The target was a bacterial DUF4304 domain-containing protein. Its site was a largely helical surface with adjoining loops, where charged side chains bordered small hydrophobic patches, and the binder was an antibody Fv. All structures and binding outcomes described here were predicted computationally, and none came from an assay.

Target sequence: MPMLGDRGFSFDGSRTFRRSLSNGTIAQLVNFQLGQRSQEGRFTVNLGVFVLGELLSNPPAVTASNALEHHCSGPRRTRLGTMHPGLIPALANVPLVGALLGPKDVWWPFVEDQGRTDTSLRECLLLLERHGFAWLAQATPRGASDD

Starting design: VH: EVQLVQSGPELKKPGASVKVSCKASGYTITHHSTNWVRQAPGQGLEWMGWIIRSLDEITYADDFKGRFVFSLDTSVSTAYLQISSLKAEDTAVYYCERGSDYNNWGQGTLVTVSS VL: DIQVTQSPSSLSASVGDRVTITCITSTDVNNFLNWYQQKPGKVPKLLISGASNLQPGVPSRFSGSGSGTDFTLTISSLQPEDVATYYCLQSNVYTDTFGQGTKVEIK

In silico complex, binder last:
Amino acid sequence: MPMLGDRGFSFDGSRTFRRSLSNGTIAQLVNFQLGQRSQEGRFTVNLGVFVLGELLSNPPAVTASNALEHHCSGPRRTRLGTMHPGLIPALANVPLVGALLGPKDVWWPFVEDQGRTDTSLRECLLLLERHGFAWLAQATPRGASDD
Amino acid sequence: EVQLVQSGPELKKPGASVKVSCKASGYTITHHSTNWVRQAPGQGLEWMGWIIRSLDEITYADDFKGRFVFSLDTSVSTAYLQISSLKAEDTAVYYCERGSDYNNWGQGTLVTVSS
Amino acid sequence: DIQVTQSPSSLSASVGDRVTITCITSTDVNNFLNWYQQKPGKVPKLLISGASNLQPGVPSRFSGSGSGTDFTLTISSLQPEDVATYYCLQSNVYTDTFGQGTKVEIK
Repeated sequence: MPMLGDRGFSFDGSRTFRRSLSNGTIAQLVNFQLGQRSQEGRFTVNLGVFVLGELLSNPPAVTASNALEHHCSGPRRTRLGTMHPGLIPALANVPLVGALLGPKDVWWPFVEDQGRTDTSLRECLLLLERHGFAWLAQATPRGASDD
Repeated sequence: EVQLVQSGPELKKPGASVKVSCKASGYTITHHSTNWVRQAPGQGLEWMGWIIRSLDEITYADDFKGRFVFSLDTSVSTAYLQISSLKAEDTAVYYCERGSDYNNWGQGTLVTVSS
Repeated sequence: DIQVTQSPSSLSASVGDRVTITCITSTDVNNFLNWYQQKPGKVPKLLISGASNLQPGVPSRFSGSGSGTDFTLTISSLQPEDVATYYCLQSNVYTDTFGQGTKVEIK
């Protein structure tokens, strides 16, 4: 939270941090998503860049102040966990094995064990600092300006 | 304009200490990691580690654990590299570099250690 | 720490030649591999980020490819101003590691 606030992201009171750009026509999004079913007790982080008017399929009520990751075009959204190299990287390049055991969309434990939750959050924030913010910048239209 | 301006060259004797400064301007220093990179004369680039203030994270590469200390003074937007118990093999150019984009380097600081 | 093996350590080629430099990492680094050019007495200059993303102002004769553990920098037509030492850098989640460097010269 402090890391995101220091960078100009505002929390919406739910699960989404948004940084407004270009007079509110663009938003960078960091969204924490709780897992369901097979991912219950875990979370992931969605990254997105919303551009007002870019997806014609968006309802007219969707703006930079309320956009979610699925309101971002495909090239302007990803999951932070896909930036993790995976648990068995040496096998990822072996044909057929790599498809089964290679890099994955990492989801982090969010359970009663506070030590595991703190470790999960710290790894997530390290990945965001190392690669996530750079990805958001690269996915943002050139010439966008801070608000 | 993003800039990283390092302190000037240092001439030291073995056993002394040195503190290299890296002043950042044009960005908020706590929004990016600050990397330290060494290049001995005629040699390649070596990543020494980073400091990430937003996470209270300091990481040293294996060869740089011990005598090398990174620190940050946010009030003056300055990162520091301190090397204690200087050895002749510490003679090198030391760079600071802004992480995340990997395209903003200080000009380098030559530290010469000779008897 | 992740090992990065860069090859060759040096090469000599003629103006107009196609030049390739490779980096192999000991573990999968996804696409987080950068390429730098360093001329004598100068700071390193980023050419390619994220394995294949050409930086603004870098000539289009430079290109990068690869993912996972095997990466290549290509200069499609070597020019006199390309005489430099080239480095790759892996930048995974936990550490950075430079390759040993490749010195490129004109015959």

Binder residues are labelled heavy or light and numbered sequentially along each chain; residues without a chain label belong to the target. In the starting model, CDR-H1 lay against D6 and R7, while CDR-H2 covered the helix bearing R122, L125, L126 and E129. Light F32 rested on M83 and H131, and CDR-L3 held R130 through backbone hydrogen bonds and a salt bridge from light D96.

In step 1, under light F32Y and light Y94G, predicted affinity went down, and the starting sequence remained the working design. The substitutions added a hydroxyl to the ring facing M83 and H131 and removed the tyrosine that hydrogen-bonded to E123. The variant could not be placed reliably on the target, so the contribution of each was unresolved.

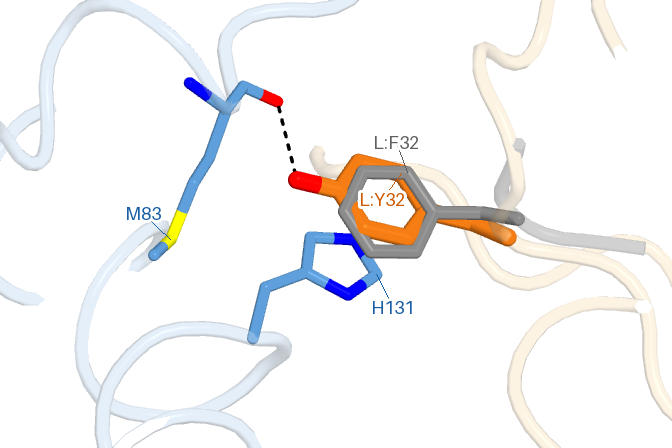
Light F32Y beside target M83 and H131, with the old side chain in gray, the new one in orange and target residues in blue. Each close-up shows one of several predicted models, with close polar atoms joined by dashes; a bond that most other predictions lack is treated as absent in the text.

The step 2 variant, carrying heavy H31D, S33P and L55D, was expected to bind more weakly than the working design and was dropped. Heavy H31 had contacted D6 and R7, the heavy S33 backbone had bonded to E129, and heavy L55 had covered L125 and L126. No dependable model of the complex emerged. Plausible costs included a carboxylate near acidic D6, another against two leucines, and proline's lack of a backbone hydrogen-bond donor.

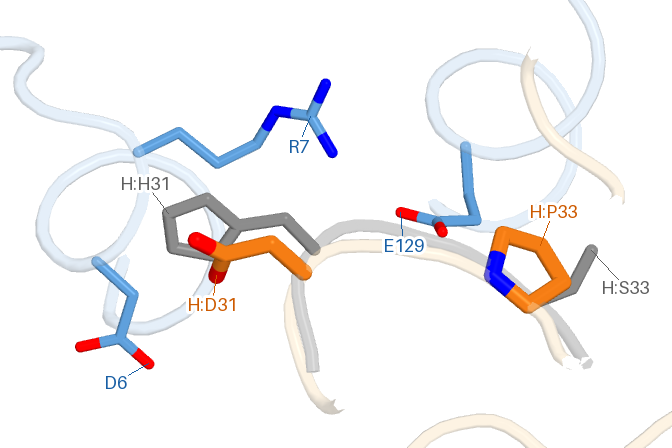
Heavy H31D and S33P, superimposed on the earlier pose, with target D6, R7 and E129.

Step 3 combined heavy I52L and D101E; the computed verdict was beneficial, and both entered the working design. Leucine lay against E129 as isoleucine had, and neither acid at heavy 101 in CDR-H3 made a persistent contact. The binder shifted, however: heavy T28 gained a hydrogen bond to D6, and heavy H31 reached P2 and M3 while giving up its bond to the D6 backbone and its packing against R7. Heavy S54 left M3. The benefit may have come from this reseating.

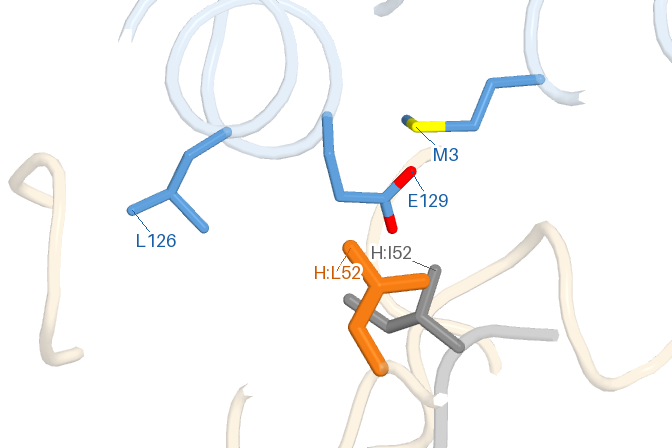
Heavy I52L with target M3, L126 and E129.

Computationally, the binder carrying light D28E and Y94K in step 4 bound comparably to the working design, and neither substitution was kept. In the shifted pose, light D28 only grazed P103, and glutamate found no lasting partner. Light Y94 had come to rest on L126, whereas lysine merely brushed R130. Neither original side chain appeared essential in this setting.

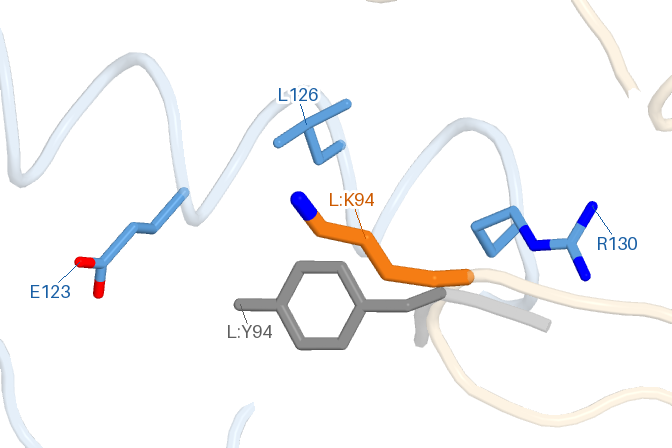
Light Y94K with target E123, L126 and R130.

In step 5, the predicted effect of heavy L55G and light Y94M on binding was a large reduction, and the working design stood. Heavy L55 had nestled against M3, L125 and L126, with light Y94 also on L126. The variant's position was uncertain, but glycine would strip a hydrophobic side chain from CDR-H2 and could loosen the loop. A contribution from the methionine could not be excluded.

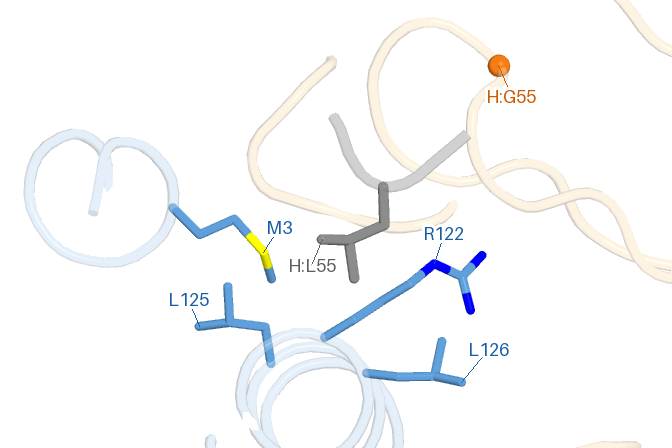
Heavy L55G, superimposed on the earlier pose, with target M3, R122, L125 and L126.

Under heavy H31Y with light N92G and V93Q in step 6, modelled affinity rose sharply, and all three were carried forward. Tyrosine kept the histidine's contacts with P2, M3, D6 and R7, and its larger ring may have covered them more fully. In CDR-L3, glycine lost the backbone bonds to R130 and H131, while glutamine kept its backbone bond to R130 but lost valine's hydrophobic contacts. Elsewhere, heavy E101 reached A134 and light S49 bonded to Q138. This mixed exchange did not readily explain so large a gain or single out one substitution.

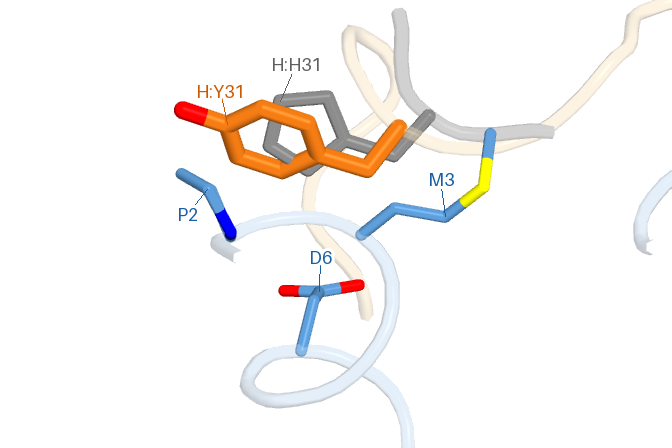
Heavy H31Y with target P2, M3 and D6.

The step 7 variant, with heavy L55Q and light F32Q, was expected to bind far more weakly and was discarded. The leucine had contacted M3, R122, L125 and L126, and the phenylalanine M83 and H131. No trustworthy pose was obtained, but polar amides were presumably poor replacements for nonpolar side chains on one or both patches.

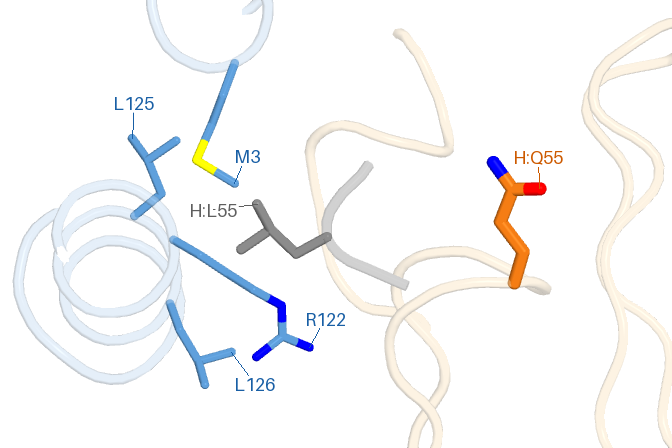
Heavy L55Q, superimposed on the earlier pose, with target M3, R122, L125 and L126.

Step 8 paired heavy E101R with light D28L; the computed verdict was inconsequential, and the working design was unchanged. Arginine retained the glutamate's contact with A134 but not F133, and light 28 moved from P89 to A92. Tolerance of a charge reversal suggested that charge mattered little at heavy 101.

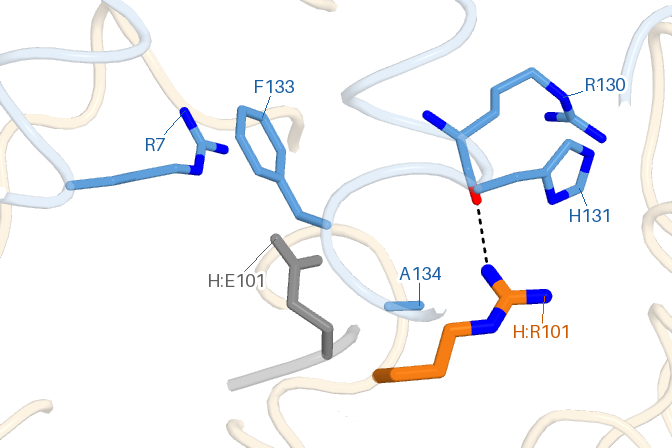
Heavy E101R with target R7, R130, H131, F133 and A134.

In the step 9 calculation, the binder carrying heavy S33K and light F32L bound much less favorably than the working design and was set aside. Heavy S33 had hydrogen-bonded to E129 through both backbone and side chain, while light F32 lay on M83 and H131. The new contacts could not be established. Lysine may have been too long for the serine's space despite its complementary charge, and leucine lacked the flat face of an aromatic ring.

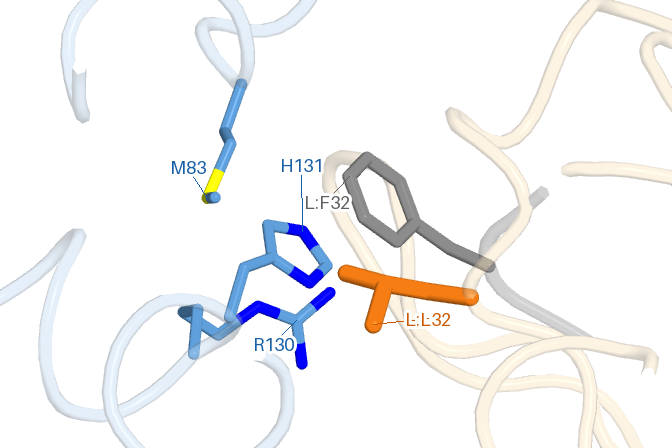
Light F32L, superimposed on the earlier pose, with target M83, R130 and H131.

In step 10, the modelled effect of heavy Y27H and L52F on binding was a reduction, so neither was retained. Histidine skimmed D6, where tyrosine had made no stable contact, and phenylalanine met M3 and E129 just as leucine had. The backbone bond from heavy D56 to R122 and the contact of heavy E101 with A134 were lost, possibly because the bulkier ring disturbed the fit.

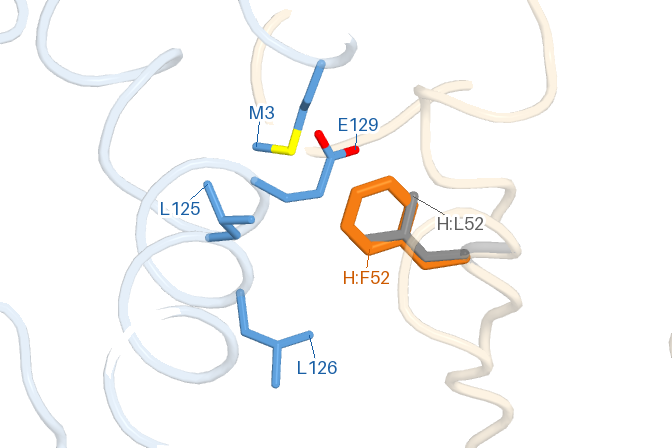
Heavy L52F with target M3, L125, L126 and E129.

Under heavy Y31K and H32W in step 11, predicted affinity fell steeply, and the working design was kept. Lysine still met P2 and D6 but lost M3, while tryptophan preserved the histidine's hydrogen bond to D6 but not that to R7. Contacts with A134 and R142 were also lost. Lysine was probably a poor cover for nonpolar M3, although either substitution could have driven the decline.

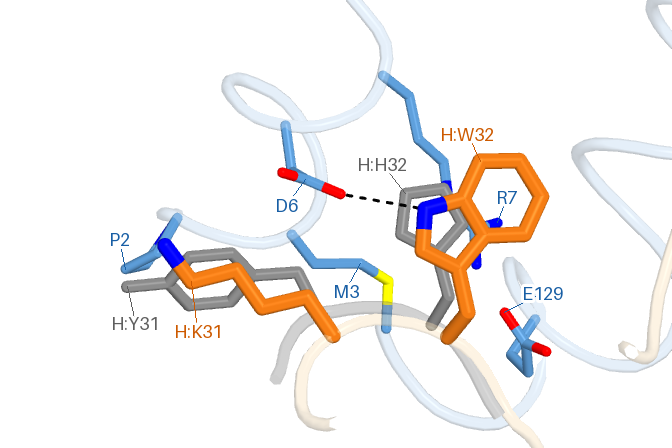
Heavy Y31K and H32W with target P2, M3, D6, R7 and E129.

The step 12 variant, carrying light N53S and Y94W, was expected to bind more strongly and became the working design. Serine in CDR-L2 touched Q138 as asparagine had. Light Y94 had by then contacted only P85, whereas tryptophan spanned P85, L127 and R130. The broad indole, suited to both nonpolar residues and arginine, was the likelier source of the gain, though it was not tested alone.

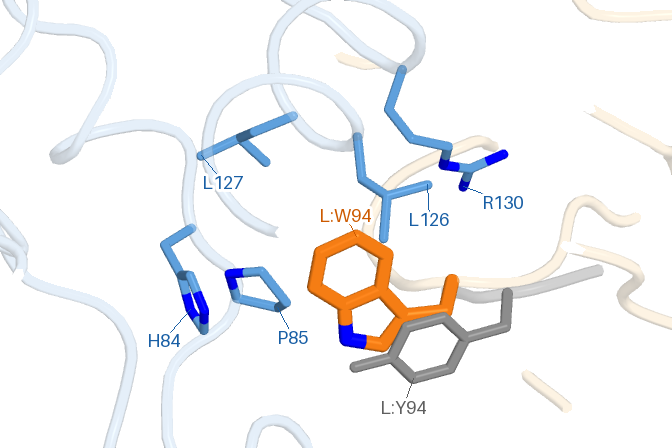
Light Y94W with target H84, P85, L126, L127 and R130.

Step 13 introduced heavy L52M and light Q93I; the computed verdict was strongly detrimental, and both were rejected. Methionine kept E129 but traded M3 for L126, and isoleucine kept P85 but traded P89 for L126 and L127. The binder shifted, and E129 lost its contacts with the side chains of heavy S33 and W50. These losses apparently outweighed the added hydrophobic contact and new hydrogen bonds to H131 and T82.

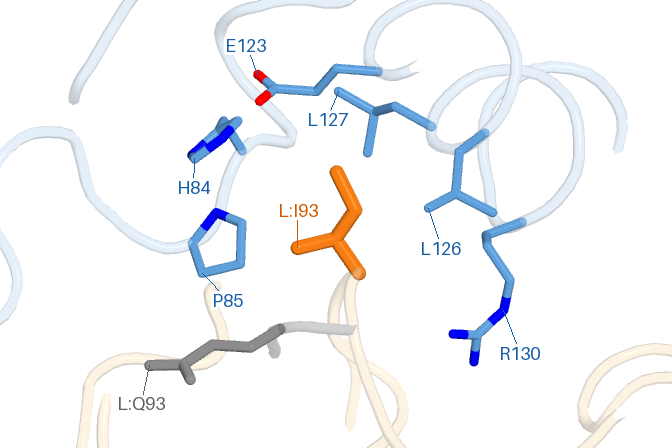
Light Q93I, with the earlier binder superimposed on the new pose, beside target H84, P85, E123, L126, L127 and R130.

Computationally, the binder carrying heavy H32R and L55V in step 14 bound on par with the working design, which was retained. Valine preserved the leucine's contacts with R122, L125 and L126. Arginine formed a salt bridge with D6 but placed its charge close to R7, to which histidine had hydrogen-bonded, so attraction and repulsion may have cancelled.

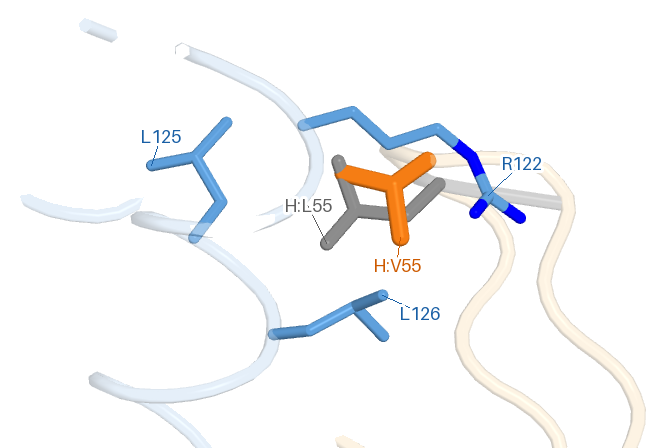
Heavy L55V with target R122, L125 and L126.

The best design overall was that of step 12, which carried heavy H31Y, I52L and D101E and light N53S, N92G, V93Q and Y94W. It was predicted to bind far better than the start, and its interface was modelled with confidence.

Final design: VH: EVQLVQSGPELKKPGASVKVSCKASGYTITYHSTNWVRQAPGQGLEWMGWILRSLDEITYADDFKGRFVFSLDTSVSTAYLQISSLKAEDTAVYYCERGSEYNNWGQGTLVTVSS VL: DIQVTQSPSSLSASVGDRVTITCITSTDVNNFLNWYQQKPGKVPKLLISGASSLQPGVPSRFSGSGSGTDFTLTISSLQPEDVATYYCLQSGQWTDTFGQGTKVEIK

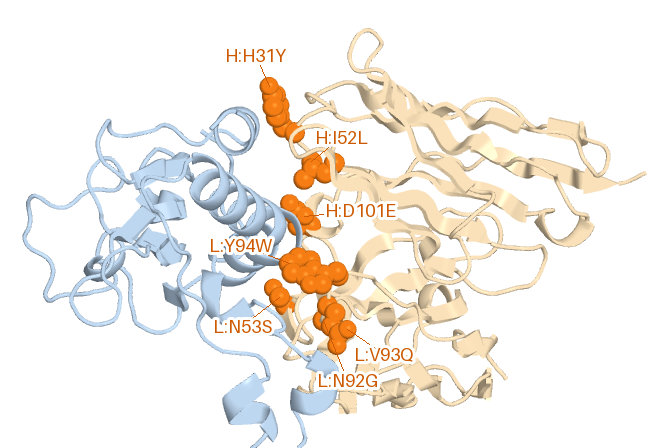
The final complex, with the target in pale blue, the binder in pale orange and side chains that differ from the start as orange spheres.

Taken together, the predictions favored aromatic side chains at heavy 31 (tyrosine over P2 and M3), light 94 (tryptophan across P85, L127 and R130) and light 32 (phenylalanine on M83 and H131). In CDR-H2 they favored medium aliphatic residues: leucine at heavy 52, and leucine or valine at heavy 55. Around these lay a polar network, with heavy T28 and H32 on D6, a small hydrogen-bonding serine at heavy 33 on E129, and the acids heavy E57 and light D96 paired with R122 and R130, respectively. Heavy 101 and light 28 appeared permissive.

Because substitutions were always made in groups, these preferences remained inferences. The predictions disfavored variants with glycine or a polar residue at heavy 55, a charge at heavy 31, proline or lysine at heavy 33, phenylalanine or methionine at heavy 52, or any tested replacement of light F32. Added hydrophobic contact was also disfavored when it came at the expense of the hold on E129.